The target was ORF26, from Fowl aviadenovirus A.

Target sequence: MLPPIGCDRLPEFDVVCPRDWIGFQSKCYYFSESESNWSEAEKFCRQQEAELAVPRSEEEKEFLLRQCGTGTNWLGVTRKSKDGADWVDASYDDYVPWYEIRGGGDCVYLNGDRVTSAYCDTQKLFVCSCQDSYSYWLENK

Starting nanobody, numbered sequentially along the chain: DVQLVESGGGLVQPGGSLRLSCAASESITDRMSLAWYRQGPGEQRELVAVIQGGGSINYADSVKGRFTISRDNAKNMVYLLMSNLRPEDTAVYYCNRGERGPWGQGTQVTVSS

Modelled complex:
């Protein structure tokens, strides 16, 4: 175990997330102010070198739900087959939620205090995520 | 589809430990989500633990802090280390890639004094 580092020994970073993005646990999140369908939201996030957010821990899921508030925000999770219970995270092959996803639609969104699915062509707000610059620096030094 | 064979179950006293193993028929990769489920007598099958593509790990609330999921891609193995076992953990344990069928036969874990 390394000795504790005092506050005066930490690396200095001016900005770890882009302007108007919110930091949480080594990631940056953009909560859109305009609505779009799922495909347009996904494209927007990728143009920012990010992706639609995907909950990967209970803490992250709770953070996203809290930040969503009363809005509805697309996530980067879709149904693999129309009647199946299999989900897809576009960054990987599979996604196995440890929480309930309600609804019968193919595209997943934050809905108040729960995660729900809807038809992908409906208009909703959305959340992009990417790694913050400090975490990127740590992994690549 | 990847076939998965569970082993390592048995009878253990409360507070004891067991390590379950799951052998895959084909190579497993870091892109796959691999999970353990369990089904107690008269109950529906429930998710216990998952290691997602990319390595994030999630646990059911009932086992958090007591169970540890891991995988060894070089050996095509997934593991569930169970500690501080309780009678409520008695179930048949299954390993699967998501909820893709078919399910294996599972491995019985019985926690009894």
């Amino acid at each position: 175990m390394l000795p504790p580092i005092g506050c005066d020994r930490l690396p200095e970073f001016d900005v770890v997330c882009p302007r108007d993005w919110i930091g949480f646990q080594s990631k940056c999140y953009y909560f859109s102010e305009s609505e779009s369908n799922w495909s347009e939201a996904e494209k927007f996030c990728r143009q920012q070198e990010a992706e639609l957010a995907v909950p990967r821990s209970e803490e992250e899921k709770e953070f996203l739900l809290r930040q969503c508030g009363t809005g509805t925000n697309w996530l980067g999770v879709t149904r693999k087959s129309k009647d199946g219970a299999d989900w897809v995270d576009a960054s990987y092959d599979d996604y196995v939620p440890w929480y309930e996803i309600r609804g019968g639609g193919d595209c997943v969104y934050l809905n108040g205090d729960r995660v729900t699915s809807a038809y992908c062509d409906t208009q909703k707000l959305f959340v992009c995520s990417c790694q913050d610059s400090y975490s990127y620096w740590l992994e690549n030094k | 589809d990847v076939q998965l064979v569970e082993s390592g179950g048995g009878l253990v006293q409360p507070g004891g430990s067991l390590r379950l193993s799951c052998a895959a028929s084909e190579s497993i990769t870091d892109r796959m989500s691999l999970a353990w489920y369990r089904q107690g007598p008269g109950e529906q099958r429930e998710l216990v633990a998952v290691i997602q593509g990319g390595g994030s790990i999630n646990y059911a609330d009932s086992v958090k802090g007591r169970f540890t999921i891991s995988r060894d891609n070089a050996k095509n193995m997934v593991y569930l280390l169970m500690s501080n076992l309780r009678p409520e953990d008695t179930a048949v344990y299954y390993c699967n890639r998501g909820e893709r069928g078919p399910w294996g036969q599972g491995t019985q874990v019985t926690v009894s004094s």

All structures and binding outcomes here were computed, and none was checked by experiment.

The first variant, S33->P, was a large predicted setback. In the binder's CDR1, S33 had packed against the target's D94 and V96 and hydrogen bonded with D94, through both its backbone and its side chain. With proline, the binder had no reliable modelled pose. Proline has neither a backbone NH nor a hydroxyl, so it probably could not supply those bonds.

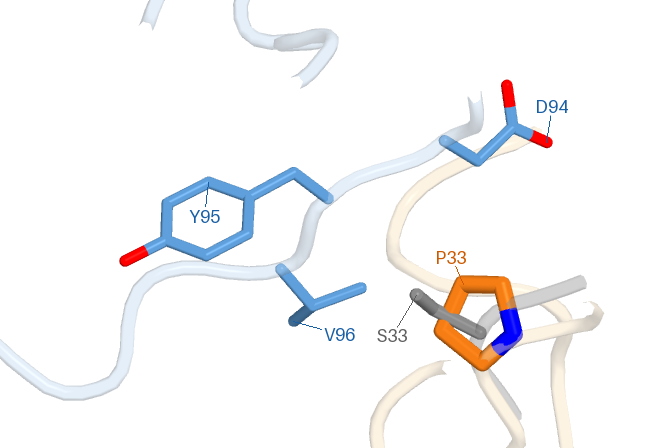
S33->P beside the target's D94, Y95 and V96, with the old side chain gray, the new one orange and target residues blue. Dashes in these pictures mark polar contacts in a single prediction; the text goes by what most predictions agree on, which may be fewer bonds.

The S33->M variant was predicted to bind far worse than the incumbent, the best design so far, and it too could not be placed with confidence. Methionine keeps the backbone NH, which suggested that losing the small, polar side chain next to the target's D94 was damaging in itself.

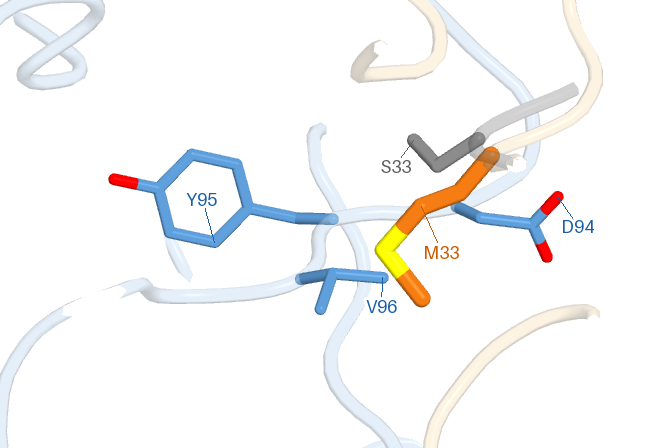
S33->M laid onto the earlier pose, near the target's D94, Y95 and V96.

With G53->I in CDR2, the binder's predicted hold loosened sharply. The glycine had only grazed the target's R56 and Y92, and the isoleucine variant yielded no dependable pose. A bulky, branched side chain may have needed more room than this spot offered.

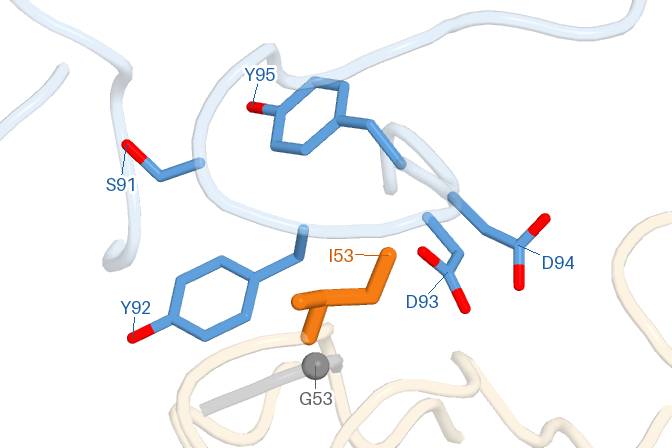
G53->I laid onto the earlier pose, with target residues S91 through Y95.

R31->I was expected to leave the binder much less able to bind. This CDR1 arginine had formed a salt bridge and a backbone hydrogen bond with the target's D93, hydrogen bonded to the backbone of S91, and packed against Y92 and D93. No convincing pose emerged with isoleucine, which lacks the reach and positive charge that suit an acidic loop.

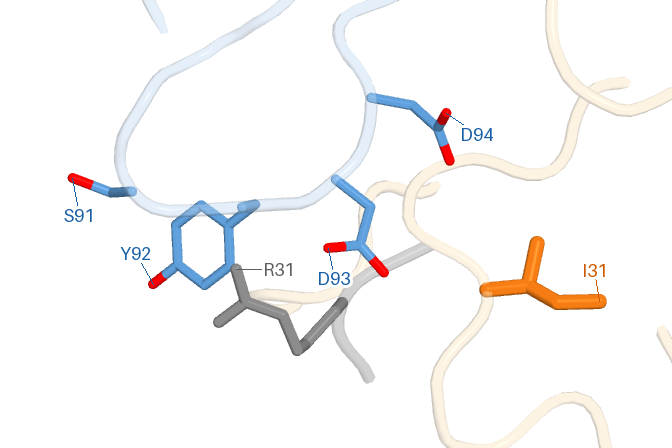
R31->I laid onto the earlier pose, with the target's S91, Y92, D93 and D94.

G53->R came out as a major setback in the predictions. Replacing the glycine near the target's R56 and Y92 again left the binder's placement uncertain. Arginine and isoleucine differ greatly in chemistry, so their shared bulk was the simplest explanation.

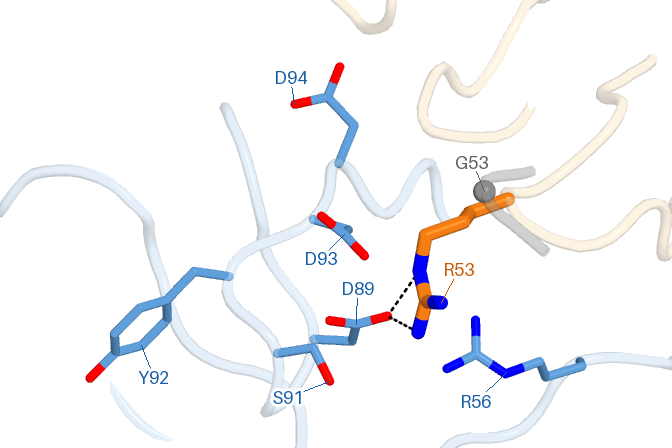
G53->R among the target's R56, D89 and S91 through D94.

The G53->A variant was a better predicted binder than the incumbent. Where glycine had made only glancing contact, alanine packed against the target's D93. A methyl group seemed to fill a space too small for isoleucine or arginine, and it may also have stiffened the loop. This variant became the incumbent, and A53 was carried forward.

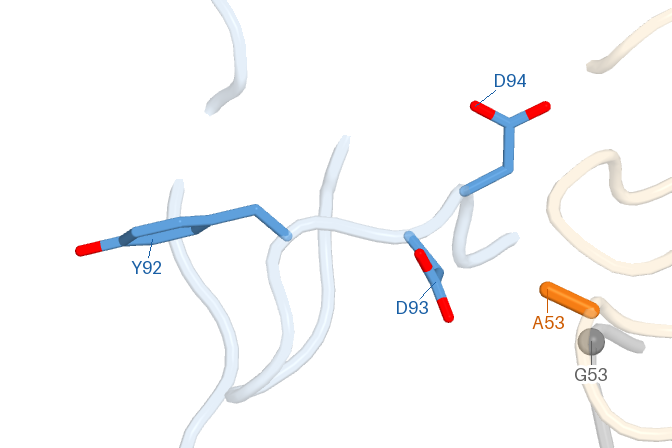
G53->A next to the target's Y92, D93 and D94.

Once S56->Q was added in CDR2, the modelled grip weakened. The binder's serine had scarcely reached the target's R56, whereas glutamine packed against it. The extra contact did not explain the decline, though holding a flexible polar side chain in place may have cost more than it returned.

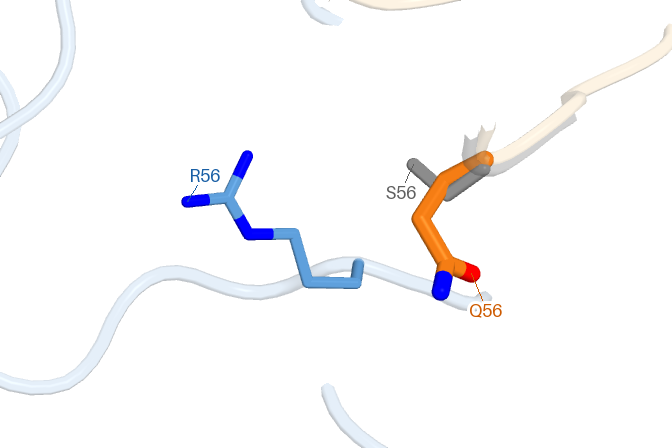
The binder's S56->Q mutation beside the target's R56.

M32->R was predicted to leave the binder far less able to engage the target. The CDR1 methionine had only brushed the target's D94, and arginine brought a positive charge close to the target's K80. Its binder neighbors suffered too: R31 and S33 lost backbone hydrogen bonds to D94, and S33 stopped packing on V96. Charge repulsion or a shifted loop could have been responsible. A residue with little contact of its own may still position those that have more.

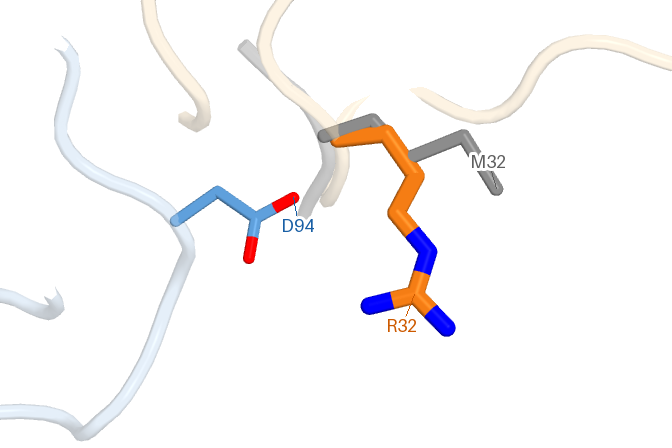
M32->R near the target's D94.

E99->P in CDR3 amounted to a neutral change in predicted binding. The glutamate's backbone hydrogen bond to the target's D86 gave way to proline packing on A85. Elsewhere, the binder's Q52 gained packing on Y95, while its R100 picked up A85, moved away from K80 and lost its salt bridge to D94. Gains and losses apparently cancelled, and the incumbent kept E99.

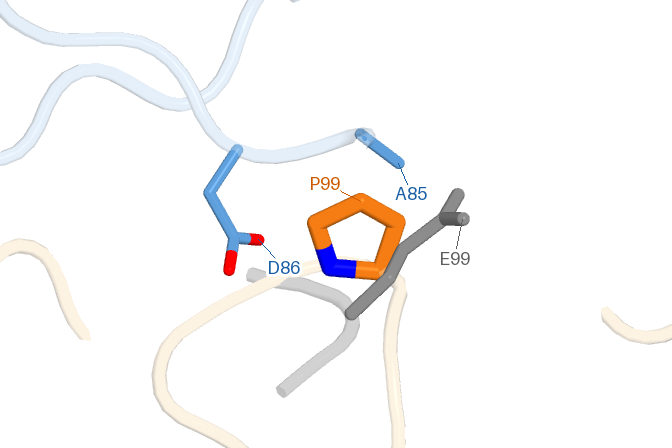
E99->P alongside the target's A85 and D86.

The R97->S variant was modelled as a much poorer binder than the incumbent. Despite lying near the target's positive K80, this CDR3 arginine had packed on D94 and formed a salt bridge with it. Serine hardly reached D94, and the backbone hydrogen bonds from the binder's R31 and S33 to that residue also disappeared. New packing between the binder's Q52 and the target's Y95 did not compensate.

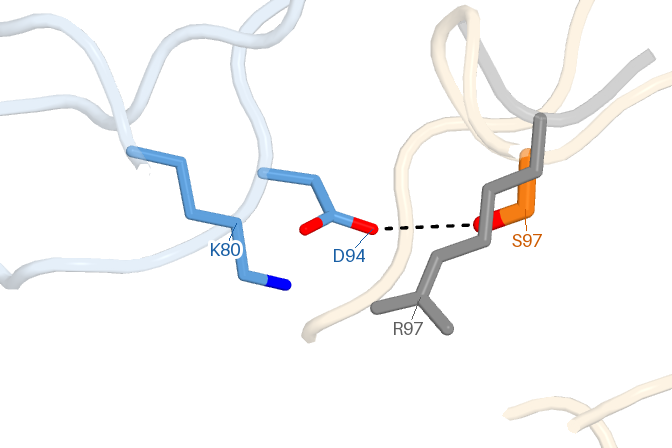
R97->S with the target's K80 and D94.

With R97->L, the predicted hold also slackened greatly. Leucine made no lasting contact with the target. The binder's S33 lost its backbone hydrogen bond and packing with D94, and its E99 lost the hydrogen bond to D86 while sitting near that residue's like charge. Since neither a small polar residue nor a hydrophobic one could stand in, the salt bridge probably helped hold the surrounding contacts together.

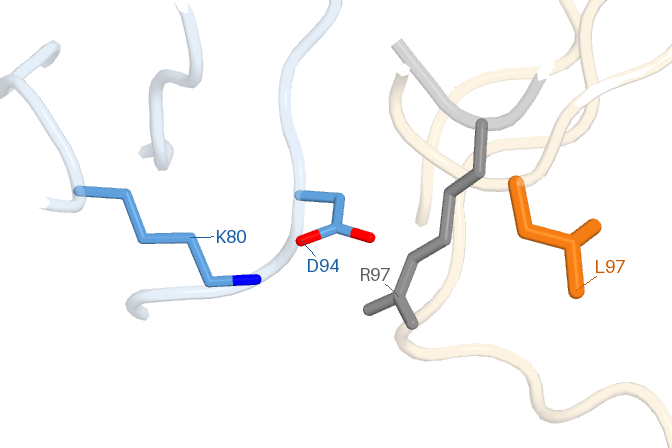
R97->L with the target's K80 and D94.

R100->W was expected to leave the binder about as able to bind as before. In the incumbent, this CDR3 arginine had sat near the target's K80, packed on D86 and formed salt bridges with D86 and D94. Tryptophan packed on K80 and D86 and made a backbone hydrogen bond to D86. Those contacts, along with relief from repulsion by K80, may have offset the lost salt bridges. The mutation was not kept.

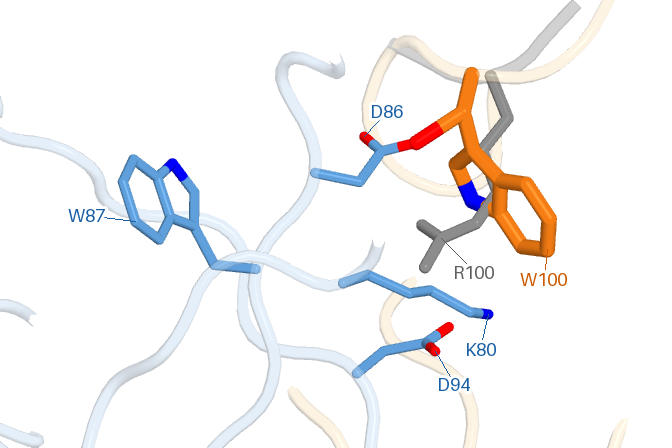
R100->W among the target's K80, D86, W87 and D94.

S33->N was a severe predicted setback. Serine's hydrogen bonds and packing around the target's D94 gave way to a complex with no well-defined pose. Asparagine can form hydrogen bonds, so polarity alone was evidently not enough, and serine's size and geometry probably mattered.

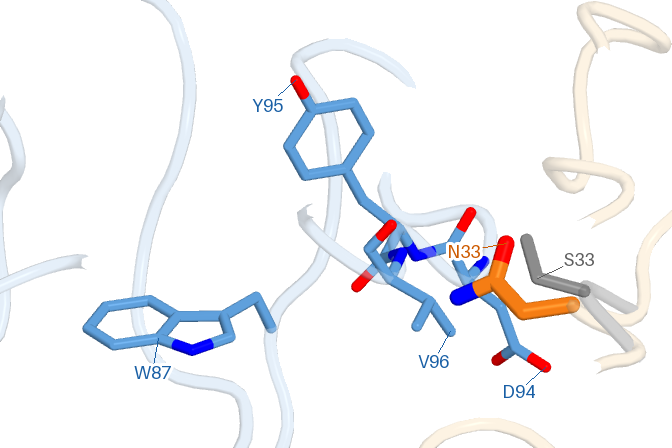
S33->N laid onto the earlier pose, near the target's W87, D94, Y95 and V96.

The N58->H variant was computed to bind about as well as the incumbent. Like the CDR2 asparagine it replaced, histidine hydrogen bonded to the backbone of the target's R56 and packed on W98. Both side chains offer a nitrogen donor on a flat group, which likely let them do the same job. N58 stayed.

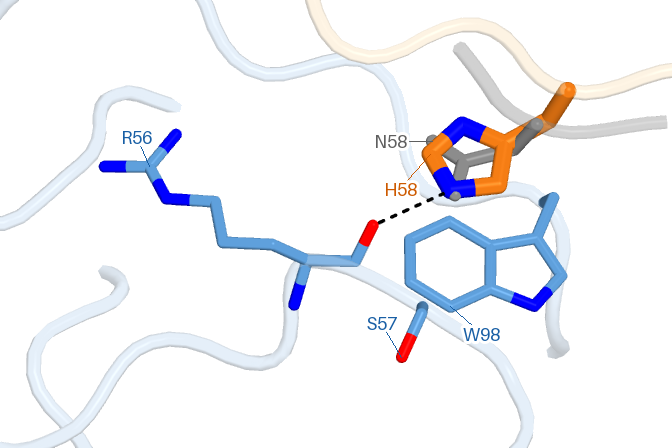
N58->H beside the target's R56, S57 and W98.

With S56->Y, the binder's predicted hold tightened. Tyrosine packed on the target's R56, which serine had only skimmed. Glutamine had reached the same residue and fared worse, so the kind of contact seemed to matter: a rigid aromatic ring offers arginine a broad face and can attract its positive charge. This variant, carrying A53 and Y56, became the incumbent.

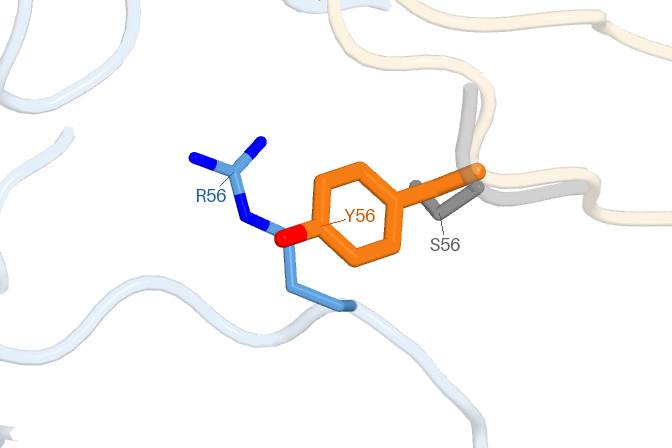
The binder's S56->Y mutation beside the target's R56.

R100->K was predicted to leave binding essentially unchanged. In the new incumbent, R100 had packed against the similarly charged K80 of the target, without the salt bridges seen earlier. Lysine instead made a backbone hydrogen bond to D86. Together with the tryptophan result, this suggested a tolerant position, and the arginine was retained.

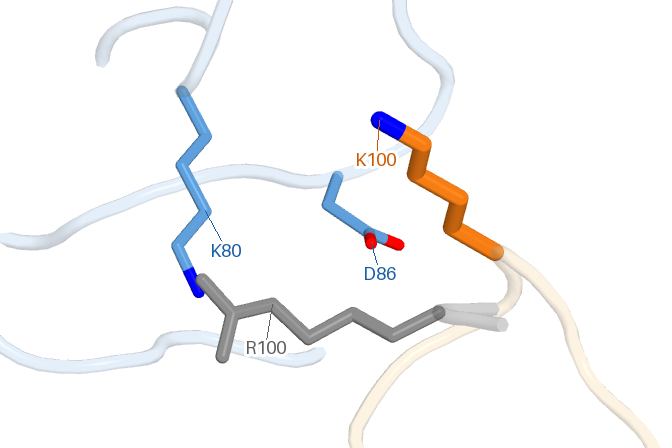
R100->K with the target's K80 and D86.

S33->Q registered as a large setback in the modelling. Serine had still been packing on and hydrogen bonding with the target's D94, and glutamine left the binder without a credible pose. As with the other replacements here, a larger side chain probably could not reproduce that close fit.

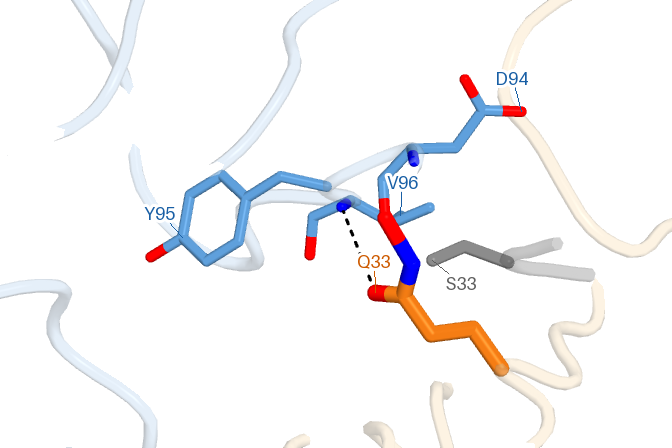
S33->Q near the target's D94, Y95 and V96.

The E99->H variant was a worse predicted binder than the incumbent. Glutamate had packed on the target's A85 and made a backbone hydrogen bond to D86, while histidine made only slight contact with either. Proline had also given up that bond but had packed on A85, so the decline may have come from losing the bond with nothing to offset it. The incumbent stood.

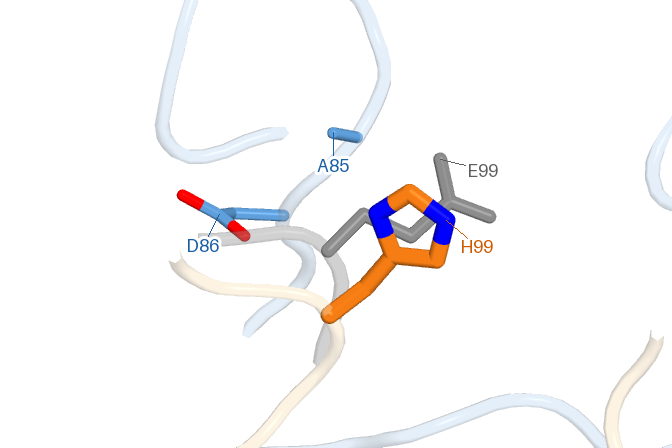
E99->H alongside the target's A85 and D86.

The best design overall carried G53->A and S56->Y. It had a confidently modelled interface and was predicted to bind far better than the starting nanobody.

Final sequence: DVQLVESGGGLVQPGGSLRLSCAASESITDRMSLAWYRQGPGEQRELVAVIQAGGYINYADSVKGRFTISRDNAKNMVYLLMSNLRPEDTAVYYCNRGERGPWGQGTQVTVSS

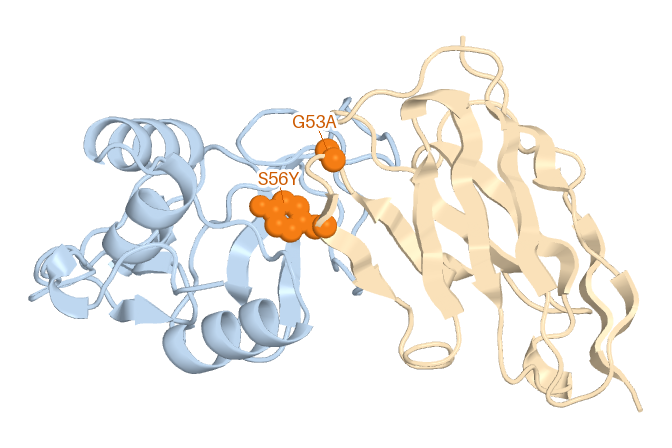
The final complex, with the target pale blue, the binder pale orange and the side chains changed from the start shown as orange spheres.

The predictions favored a binder built around the target's acidic loop residues D93 and D94. That meant arginine at binder position 31 for a salt bridge to D93, arginine at 97 for a salt bridge to D94, and serine at 33 for close hydrogen bonding with D94. Every replacement tried at these positions was heavily penalized.

In CDR2, the predictions preferred a small alanine at 53 against the target's D93 and an aromatic tyrosine at 56 against the target's R56. Position 58 accepted asparagine or histidine, each bonding to the R56 backbone and packing on W98. The binder's L47 and V50 covered the hydrophobic patch formed by V96 and W98, and its Q52 hydrogen bonded to the V96 backbone, although these positions were never varied. CDR3 allowed some freedom, with arginine, lysine or tryptophan at 100 and glutamate or proline at 99.

On the binder, the predictions argued against anything larger than serine at 33, bulky residues at 53, uncharged replacements at 31 or 97, and arginine at 32 near the target's K80. Glutamine at 56 and histidine at 99 were also disfavored, though less strongly.